# Shaping a Minibinder for a DUF3617 Family Protein

A phenylalanine sits on a loop of the target, a DUF3617 family protein from a Betaproteobacteria bacterium, offering its ring to an 83-residue helical minibinder. Every structure and binding effect described here is a computational prediction, not a measurement.

Target sequence: MAGSLALVCSAAAWATLPGVWEVTTSMQGAPSGERKSSATACVNVTQMKSGFEQAMLDISASGTLKGGLKCVVTDLVRSSAGSKWKASCEGPVGAMQGSGAATTEGASASLIQSFELQTPFGARPLKQVLQAKRLGDCK

Starting binder: SPDELAAFFFVLEFLTPDEARRWIRSVAKASGVPGSLRRAVRSLFRRWLAAQLRAFGAEDSEEAREEARSIRRYLAEVREEEQ

Folding the sequences together gives this model.
């Protein structure tokens, strides 16, 4: 059977695999440019059952030394085009509410969260972009 | 407080240099704020700008050089205003 690896299922199945995941986070919206950080963590079966999107956001939060966002994913909807959710986050300015979307391809995923940051000069768009990649099995 | 300072500097990064300068001046002039506290806020802001300048100056990219130039212009404006 030439297609024994045809059990590659779907890209979504790969994106739900436990393992070592690397998440690069970019915080966008500042006039001076984006800020980037990176973190890697082992994600086990239990963590992945809470949801792939939540697991990637948790890795992102662990890698941001200052000003990170700790988020909870709610109202998650998955489709063949990807997933969407609402996010309730805690960060340097306190509580923030936003929305998110993700797509997957192979052992990689792209997640975007959009927020409005309240400033003395009006609301400003703030985006958090994650690039996630599975590196292999946990050791 | 440490939490208020963290929130302040987080928001500050999303402002233009002109907006940041206006906000710093507003905080420094707020009623009920002792002069020593106003000076502390300005000192922390200058140190924060200097740290940002060192970080961007260490990167060898056009984006980092443009950011460093922007920070230098802002520091010069802040110093001139203080005179």
């Amino acid at each position: 059977m030439a297609g024994s690896l045809a059990l590659v299922c779907s890209a979504a199945a790969w994106a739900t695999l436990p393992g070592v995941w690397e998440v690069t986070t970019s915080m966008q919206g500042a006039p001076s440019g984006e800020r980037k950080s990176s973190a890697t963590a082992c994600v086990n079966v239990t963590q992945m059952k809470s949801g792939f999107e939540q697991a990637m956001l948790d890795i992102s939060a662990s890698g941001t030394l200052k000003g990170g966002l700790k988020c909870v994913v709610t109202d998650l909807v998955r489709s063949s085009a990807g997933s969407k959710w609402k996010a309730s986050c805690e960060g340097p300015v306190g509580a923030m509410q936003g929305s998110g979307a993700a797509t997957t391809e192979g052992a990689s995923a792209s997640l975007i969260q959009s927020f409005e940051l309240q400033t003395p000069f009006g609301a400003r768009p703030l985006k958090q972009v994650l690039q996630a990649k599975r590196l292999g099995d946990c050791k | 407080s440490p939490d208020e300072l963290a929130a302040f500097f987080f928001v500050l990064e999303f402002l233009t240099p002109d907006e940041a300068r206006r906000w710093i001046r507003s905080v420094a002039k707020a009623s009920g704020v002792p002069g020593s506290l106003r000076r502390a806020v300005r000192s922390l802001f200058r140190r924060w700008l200097a740290a940002q300048l060192r970080a961007f100056g260490a990167e060898d990219s056009e984006e980092a050089r443009e950011e460093a130039r922007s920070i230098r212009r802002y520091l010069a404006e802040v110093r001139e205003e203080e005179q």

Mutations are always in the binder. Each candidate is built on and compared with the running best, initially the starting design.

## The first and third helices

Binder Val11, in helix 1, packs against target Thr119, while Glu67, in helix 4, has no steady contact. Does mutating valine 11 to tyrosine and glutamate 67 to leucine make a weaker or stronger partner?

Far weaker, the prediction suggests, with no reliable bound arrangement. Tyrosine may be too bulky here, though either mutation could be responsible.

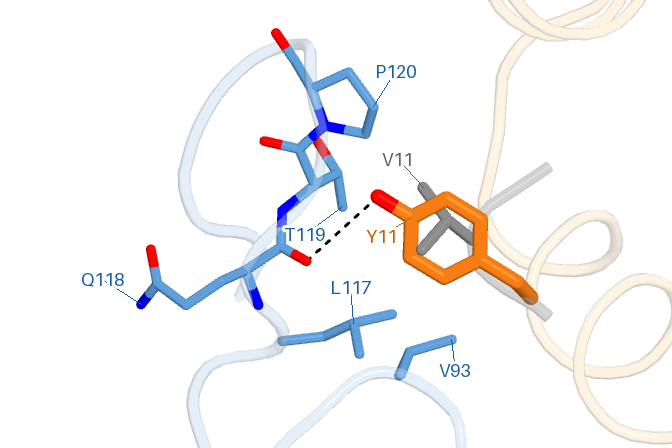
Valine 11 to tyrosine near target Val93, Leu117 and Thr119, with the old side chain gray, the new one orange and target residues blue. Dashes in these pictures mark polar contacts in a single prediction; the description keeps to bonds found in a majority of the models.

Binder Ala55 and Phe56, in helix 3, and Arg79, in helix 4, have no lasting contacts. What is the expected outcome of alanine 55 to glycine, phenylalanine 56 to tyrosine and arginine 79 to glutamate?

Probably improved binding, and all three carry forward. Tyr56 rests on target Pro31 and Ser32, Gly55 grazes Ser32, and Glu79 stays clear. Aromatic rings pack well against proline, which may contribute.

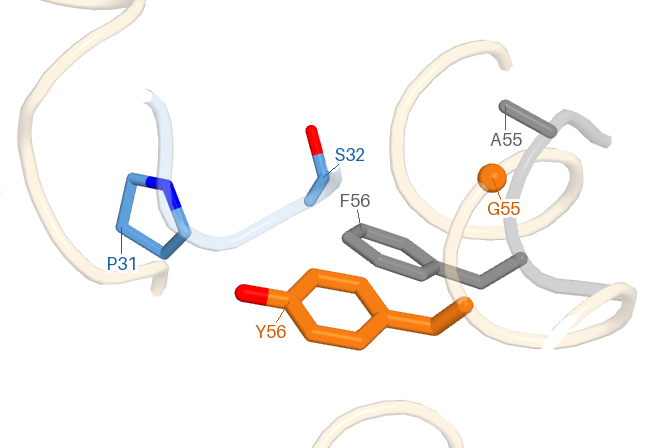
Phenylalanine 56 to tyrosine and alanine 55 to glycine beside target Pro31 and Ser32, with the old binder overlaid on the new pose.

In helix 1, binder Ala7 meets target Gly68, Pro92 and Val93, and Phe8 brushes Val93. Do alanine 7 to threonine and phenylalanine 8 to leucine gain or lose affinity?

They lose predicted affinity. Thr7 keeps Val93 and hydrogen-bonds to the Pro92 backbone, but Leu8 makes no steady contact, and binder Glu4 and Ala6 lose theirs. The larger residue at 7 may displace the helix.

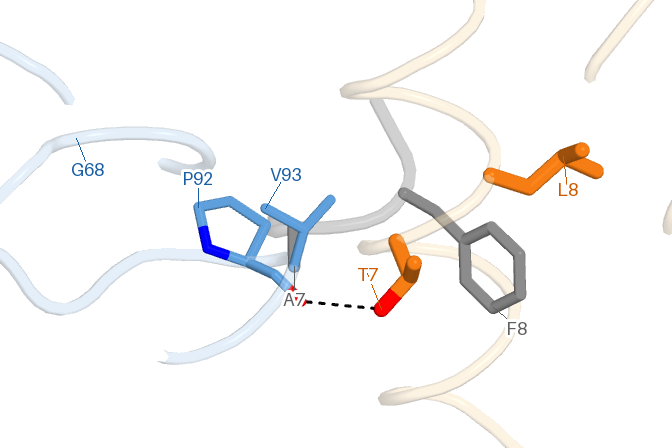
Alanine 7 to threonine and phenylalanine 8 to leucine near target Gly68, Pro92 and Val93.

## Around the target's Arg35

Binder Glu13, in helix 1, forms a salt bridge with target Arg35, and Phe8 still brushes Val93. Does a candidate with phenylalanine 8 to leucine and glutamate 13 to tyrosine outperform the running best?

No, it underperforms in the model. Tyr13 lies against Arg35 without the charge pairing, and Leu8 again loses touch. Either loss could matter.

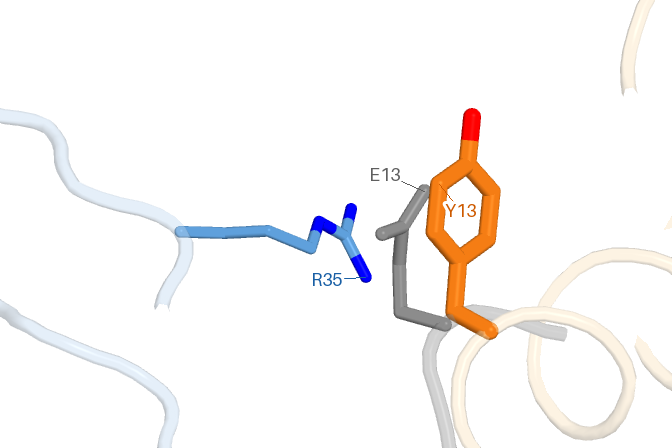
Glutamate 13 to tyrosine beside target Arg35.

That salt bridge therefore remains, while binder Glu59, in a loop, has no steady partner. Would you expect glutamate 13 to asparagine and glutamate 59 to leucine to help engage the target?

Yes, they are predicted to help, and both stay. Asn13 packs against target Arg35 and Leu59 against Ser32. Binder Gln52 gains a hydrogen bond to Arg35, and Phe14 a backbone hydrogen bond to target Arg124. The salt bridge seems dispensable when other contacts compensate.

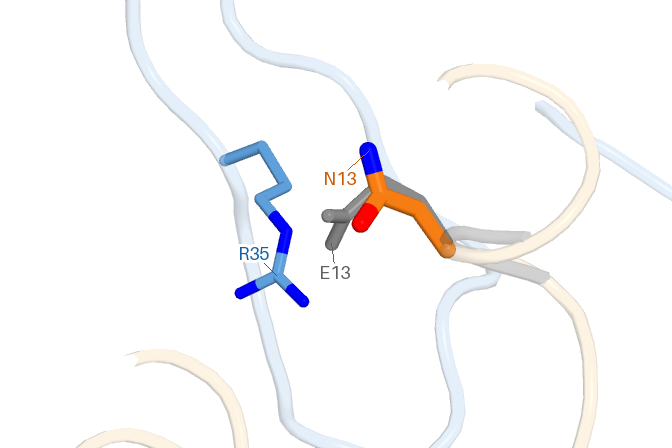
Glutamate 13 to asparagine beside target Arg35.

## Helix 1 and the target's loops

Binder Glu4 contacts target Pro92, Val11 contacts Thr119, and Gly55 skims Ser32. Is the candidate with glutamate 4 to glutamine, valine 11 to proline and glycine 55 to lysine weaker or stronger?

Much weaker, it appears: the model cannot place it with confidence. Proline breaks a helix's backbone hydrogen bonding, making it the leading suspect among the three.

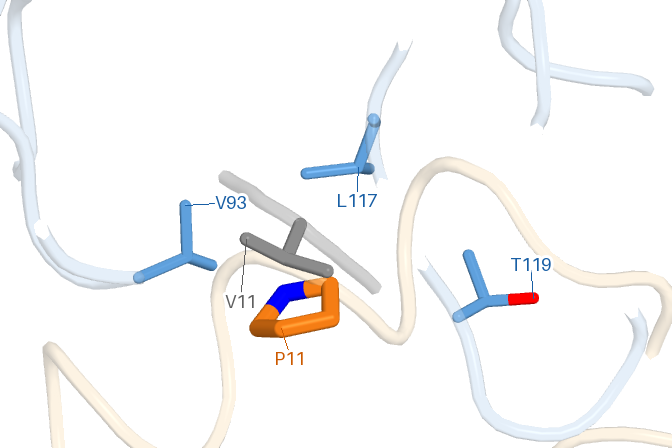
Valine 11 to proline near target Val93, Leu117 and Thr119.

Binder Ala7 touches target Gly68 and Val93, while Gln52, in helix 3, hydrogen-bonds to Ser32 and Arg35. What should follow from alanine 7 to leucine and glutamine 52 to lysine?

Diminished binding is expected. Leu7 touches Leu69 and Val93, but binder Asp3, Ala6 and Phe10 lose contacts, again suggesting crowding. Lys52 keeps the Ser32 bond but brings positive charge near Arg35, probably causing repulsion.

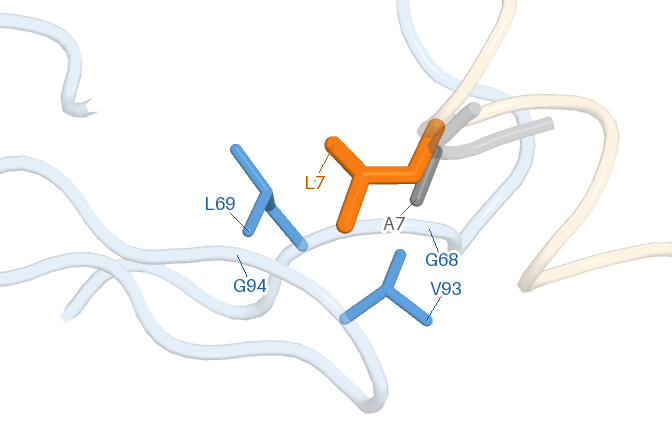
Alanine 7 to leucine among target Gly68, Leu69, Val93 and Gly94.

Binder Glu4, near the start of helix 1, lies against target Pro92. Does glutamate 4 to tyrosine gain or lose affinity?

It gains predicted affinity and joins the running best. Tyr4 covers both Pro92 and Val93, although binder Asp3 leaves target Gly67. A ring probably suits this nonpolar patch better than a carboxylate, and this lone mutation earns the credit.

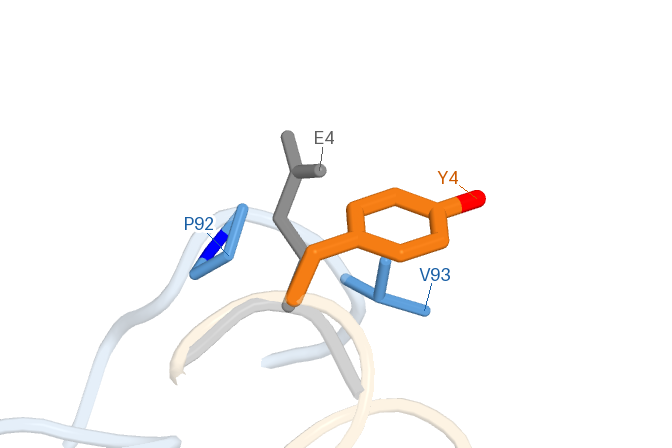
Glutamate 4 to tyrosine beside target Pro92 and Val93.

## The edges of the interface

Binder Val41 and Ala51, both in helix 3, have no persistent target contacts. Do valine 41 to leucine and alanine 51 to glutamate outperform the running best?

Yes, according to the prediction, and both are kept. Leu41 stays away from the target, and Glu51 only grazes target Arg35. Charge attraction may help, but the contacts explain little.

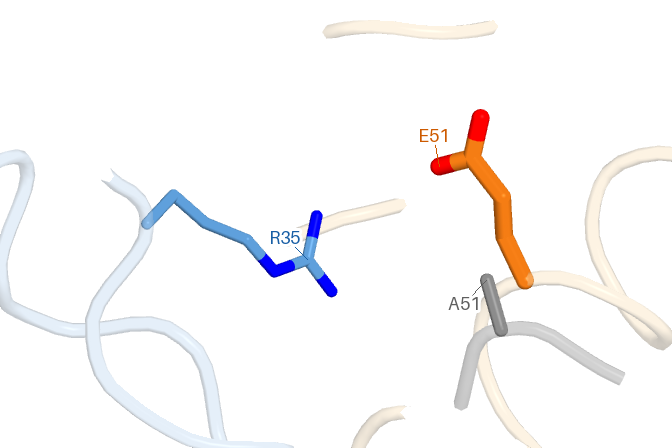
Alanine 51 to glutamate near target Arg35.

Binder Phe8 now packs against target Val93. Would you expect phenylalanine 8 to valine to help?

No, modelled engagement seems about the same, so Phe8 stays. Val8 makes only a glancing contact with Val93, suggesting that the ring contributes little.

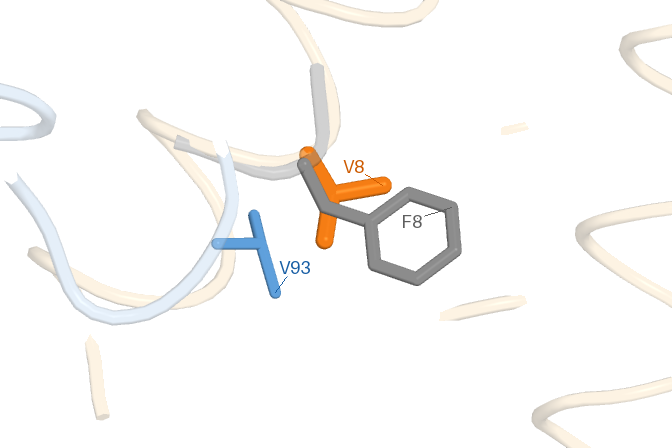
Phenylalanine 8 to valine beside target Val93.

Binder Thr16, in the loop after helix 1, brushes target Pro31, and Gln52 hydrogen-bonds to Ser32. Do threonine 16 to proline and glutamine 52 to serine make a weaker or stronger partner?

Far weaker, by prediction, with no dependable pose. Proline may distort the connection between the first two helices, but the mutations' effects are not separated.

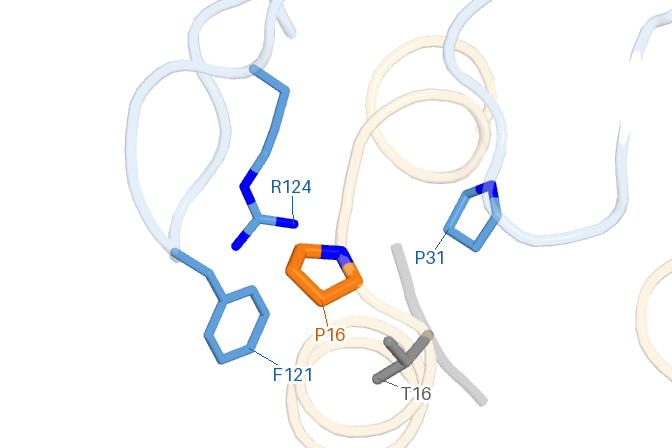
Threonine 16 to proline near target Pro31, Phe121 and Arg124, with the variant overlaid on the earlier design's pose.

## The target's Phe121 loop and neighbouring surfaces

Binder Leu15, in that same connecting loop, touches target Thr119 and Phe121. Glu19, in helix 2, touches Phe121 and forms a salt bridge with Arg124, while Tyr56 rests on Pro31 and Ser32. What is the expected outcome of leucine 15 to valine, glutamate 19 to histidine and tyrosine 56 to arginine?

Probably greatly diminished binding, and no convincing complex emerges. Shortening the leucine, removing the negative charge and replacing the tyrosine ring could each contribute.

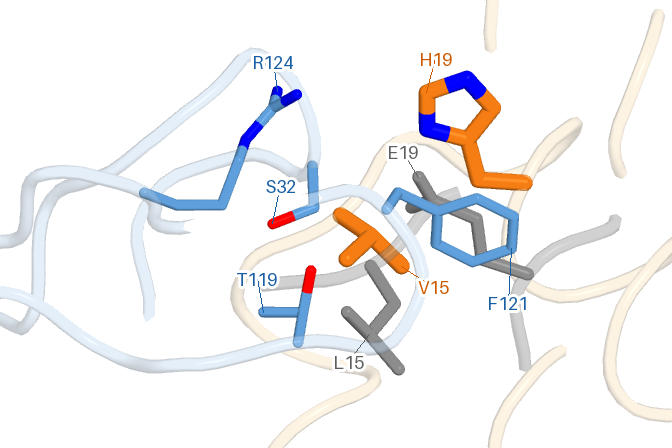
Leucine 15 to valine and glutamate 19 to histidine near target Thr119, Phe121 and Arg124.

Binder Ala7 meets target Gly68, Pro92 and Val93. Phe10, also in helix 1, reaches Met27, Leu65, Leu69, Met96, Leu117 and Leu126, and Gln52 bonds to Ser32. Do alanine 7 to glycine, phenylalanine 10 to isoleucine and glutamine 52 to serine gain or lose affinity?

They gain computed affinity, and all are retained. Ile10 packs against target Leu65, Gly68 and Leu69, and binder Asp3 regains Gly67. Gly7 lightly touches Gly68 and Val93, as Ser52 does Ser32 and Arg35. Smaller side chains may let helix 1 settle better, though none can be credited alone. Serine 52 also appeared alongside proline 16, which casts more suspicion on that proline.

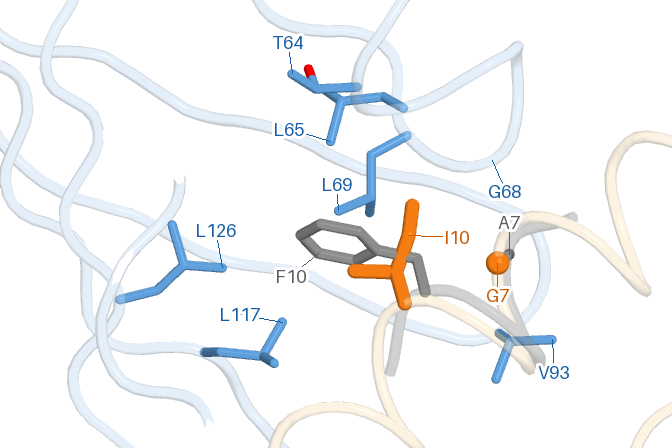
Phenylalanine 10 to isoleucine and alanine 7 to glycine near target Leu65, Gly68, Leu69 and Val93.

Binder Arg22, in helix 2, lies against target Phe121, and Ser52 skims Ser32 and Arg35. Do arginine 22 to alanine and serine 52 to valine outperform the running best?

No, they fall far short in the model. Val52 packs against Ser32, but Ala22 hardly reaches Phe121, and binder Tyr4 and Phe8 lose target Val93. Arginine's long side chain may be needed to cover the ring, although valine could share the blame.

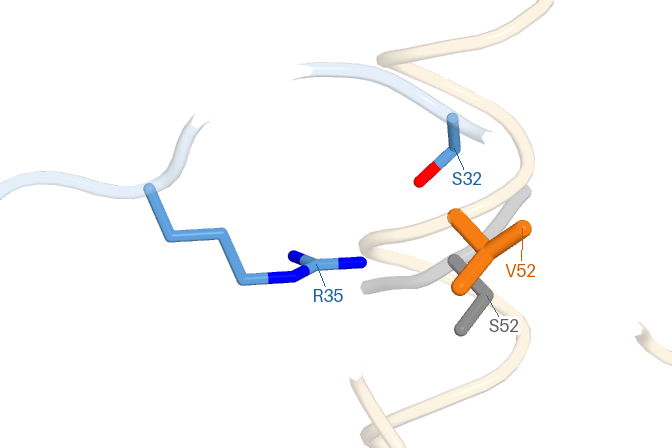
Serine 52 to valine beside target Ser32 and Arg35.

Binder Val11 still contacts target Thr119. Would you expect valine 11 to threonine to help?

No, it is predicted to hinder engagement severely. Thr11 touches target Pro92, Leu117 and Thr119, but binder Tyr4 and Phe8 leave Val93, and Asp3 approaches the like-charged target Glu90. Threonine resembles valine in shape, so its hydroxyl probably suits these largely nonpolar surroundings poorly. Together with the tyrosine and proline candidates, this suggests a need for a compact, nonpolar residue that the helix tolerates.

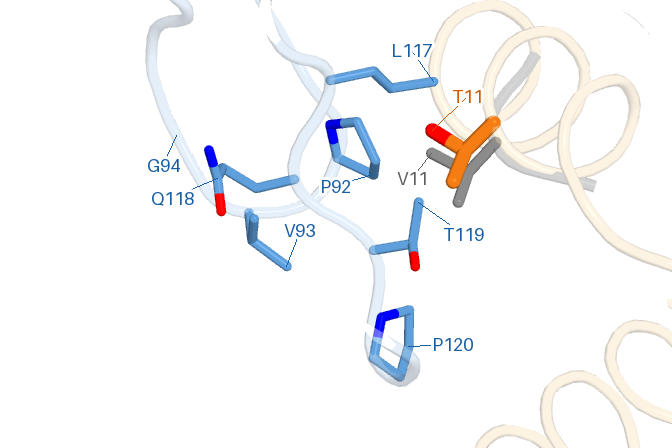
Valine 11 to threonine near target Pro92, Val93, Leu117 and Thr119.

Binder Asn13 now hydrogen-bonds to target Arg35, and Trp23, in helix 2, spans Val93, Pro120 and Phe121. Do asparagine 13 to tyrosine and tryptophan 23 to leucine make a weaker or stronger partner?

Much weaker, the model suggests. Tyr13 trades the hydrogen bond for packing against Met27 and Arg35, Leu23 reaches only Phe121, and binder Tyr4 and Phe8 again lose Val93. Tryptophan's breadth may bridge two target loops, though tyrosine 13 has also appeared in an earlier losing candidate.

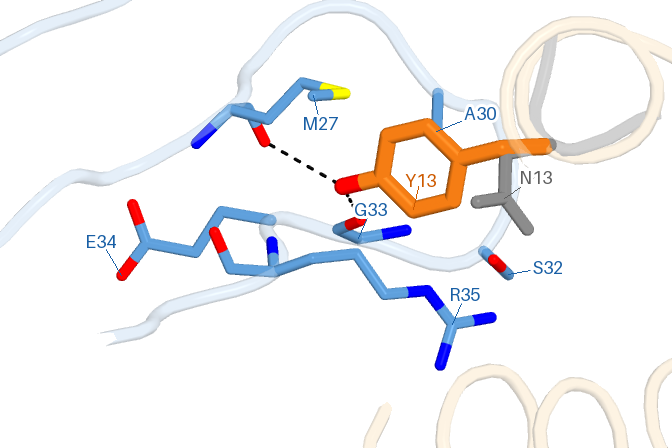
Asparagine 13 to tyrosine near target Met27 and Arg35.

## What the predictions favor

The overall best is the candidate that introduced Gly7, Ile10 and Ser52. It also carries Tyr4, Asn13, Leu41, Glu51, Gly55, Tyr56, Leu59 and Glu79. It is predicted to bind far better than the starting design, with a confidently modelled interface.

Final binder: SPDYLAGFFIVLNFLTPDEARRWIRSVAKASGVPGSLRRALRSLFRRWLAESLRGYGALDSEEAREEARSIRRYLAEVEEEEQ

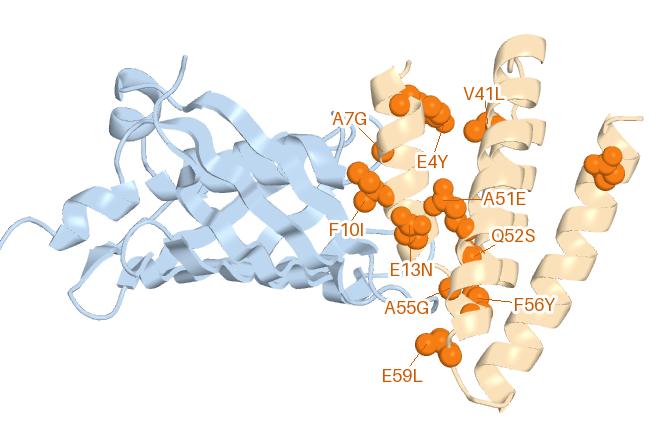
The final complex, with the target pale blue, the binder pale orange and side chains that differ from the start as orange spheres.

The predictions favor a mostly nonpolar face on helix 1: an aromatic at 4 over target Pro92 and Val93, a tiny residue at 7, isoleucine at 10 against Leu65 and Leu69, and valine at 11 beside Thr119. Binder Phe14, never varied, spans target Met27, Leu117 and Leu126. Position 8 accepts phenylalanine or valine.

Around target Phe121, they favor keeping binder Leu15, Glu19, Arg22 and Trp23, with Glu19 also pairing with target Arg124. Near target Arg35, small polar residues at 13 and 52 and glutamate at 51 fit, while binder Tyr56 and Leu59 cover the target's Pro31–Ser32 loop. Most of these preferences come from grouped mutations, so the evidence is firmest at 4 and 11.

The changes to avoid, on these predictions, are polarity or bulk at 11, larger side chains at 7, tyrosine at 13, proline at 11 or 16, positive charge beside target Arg35, and shorter side chains around target Phe121.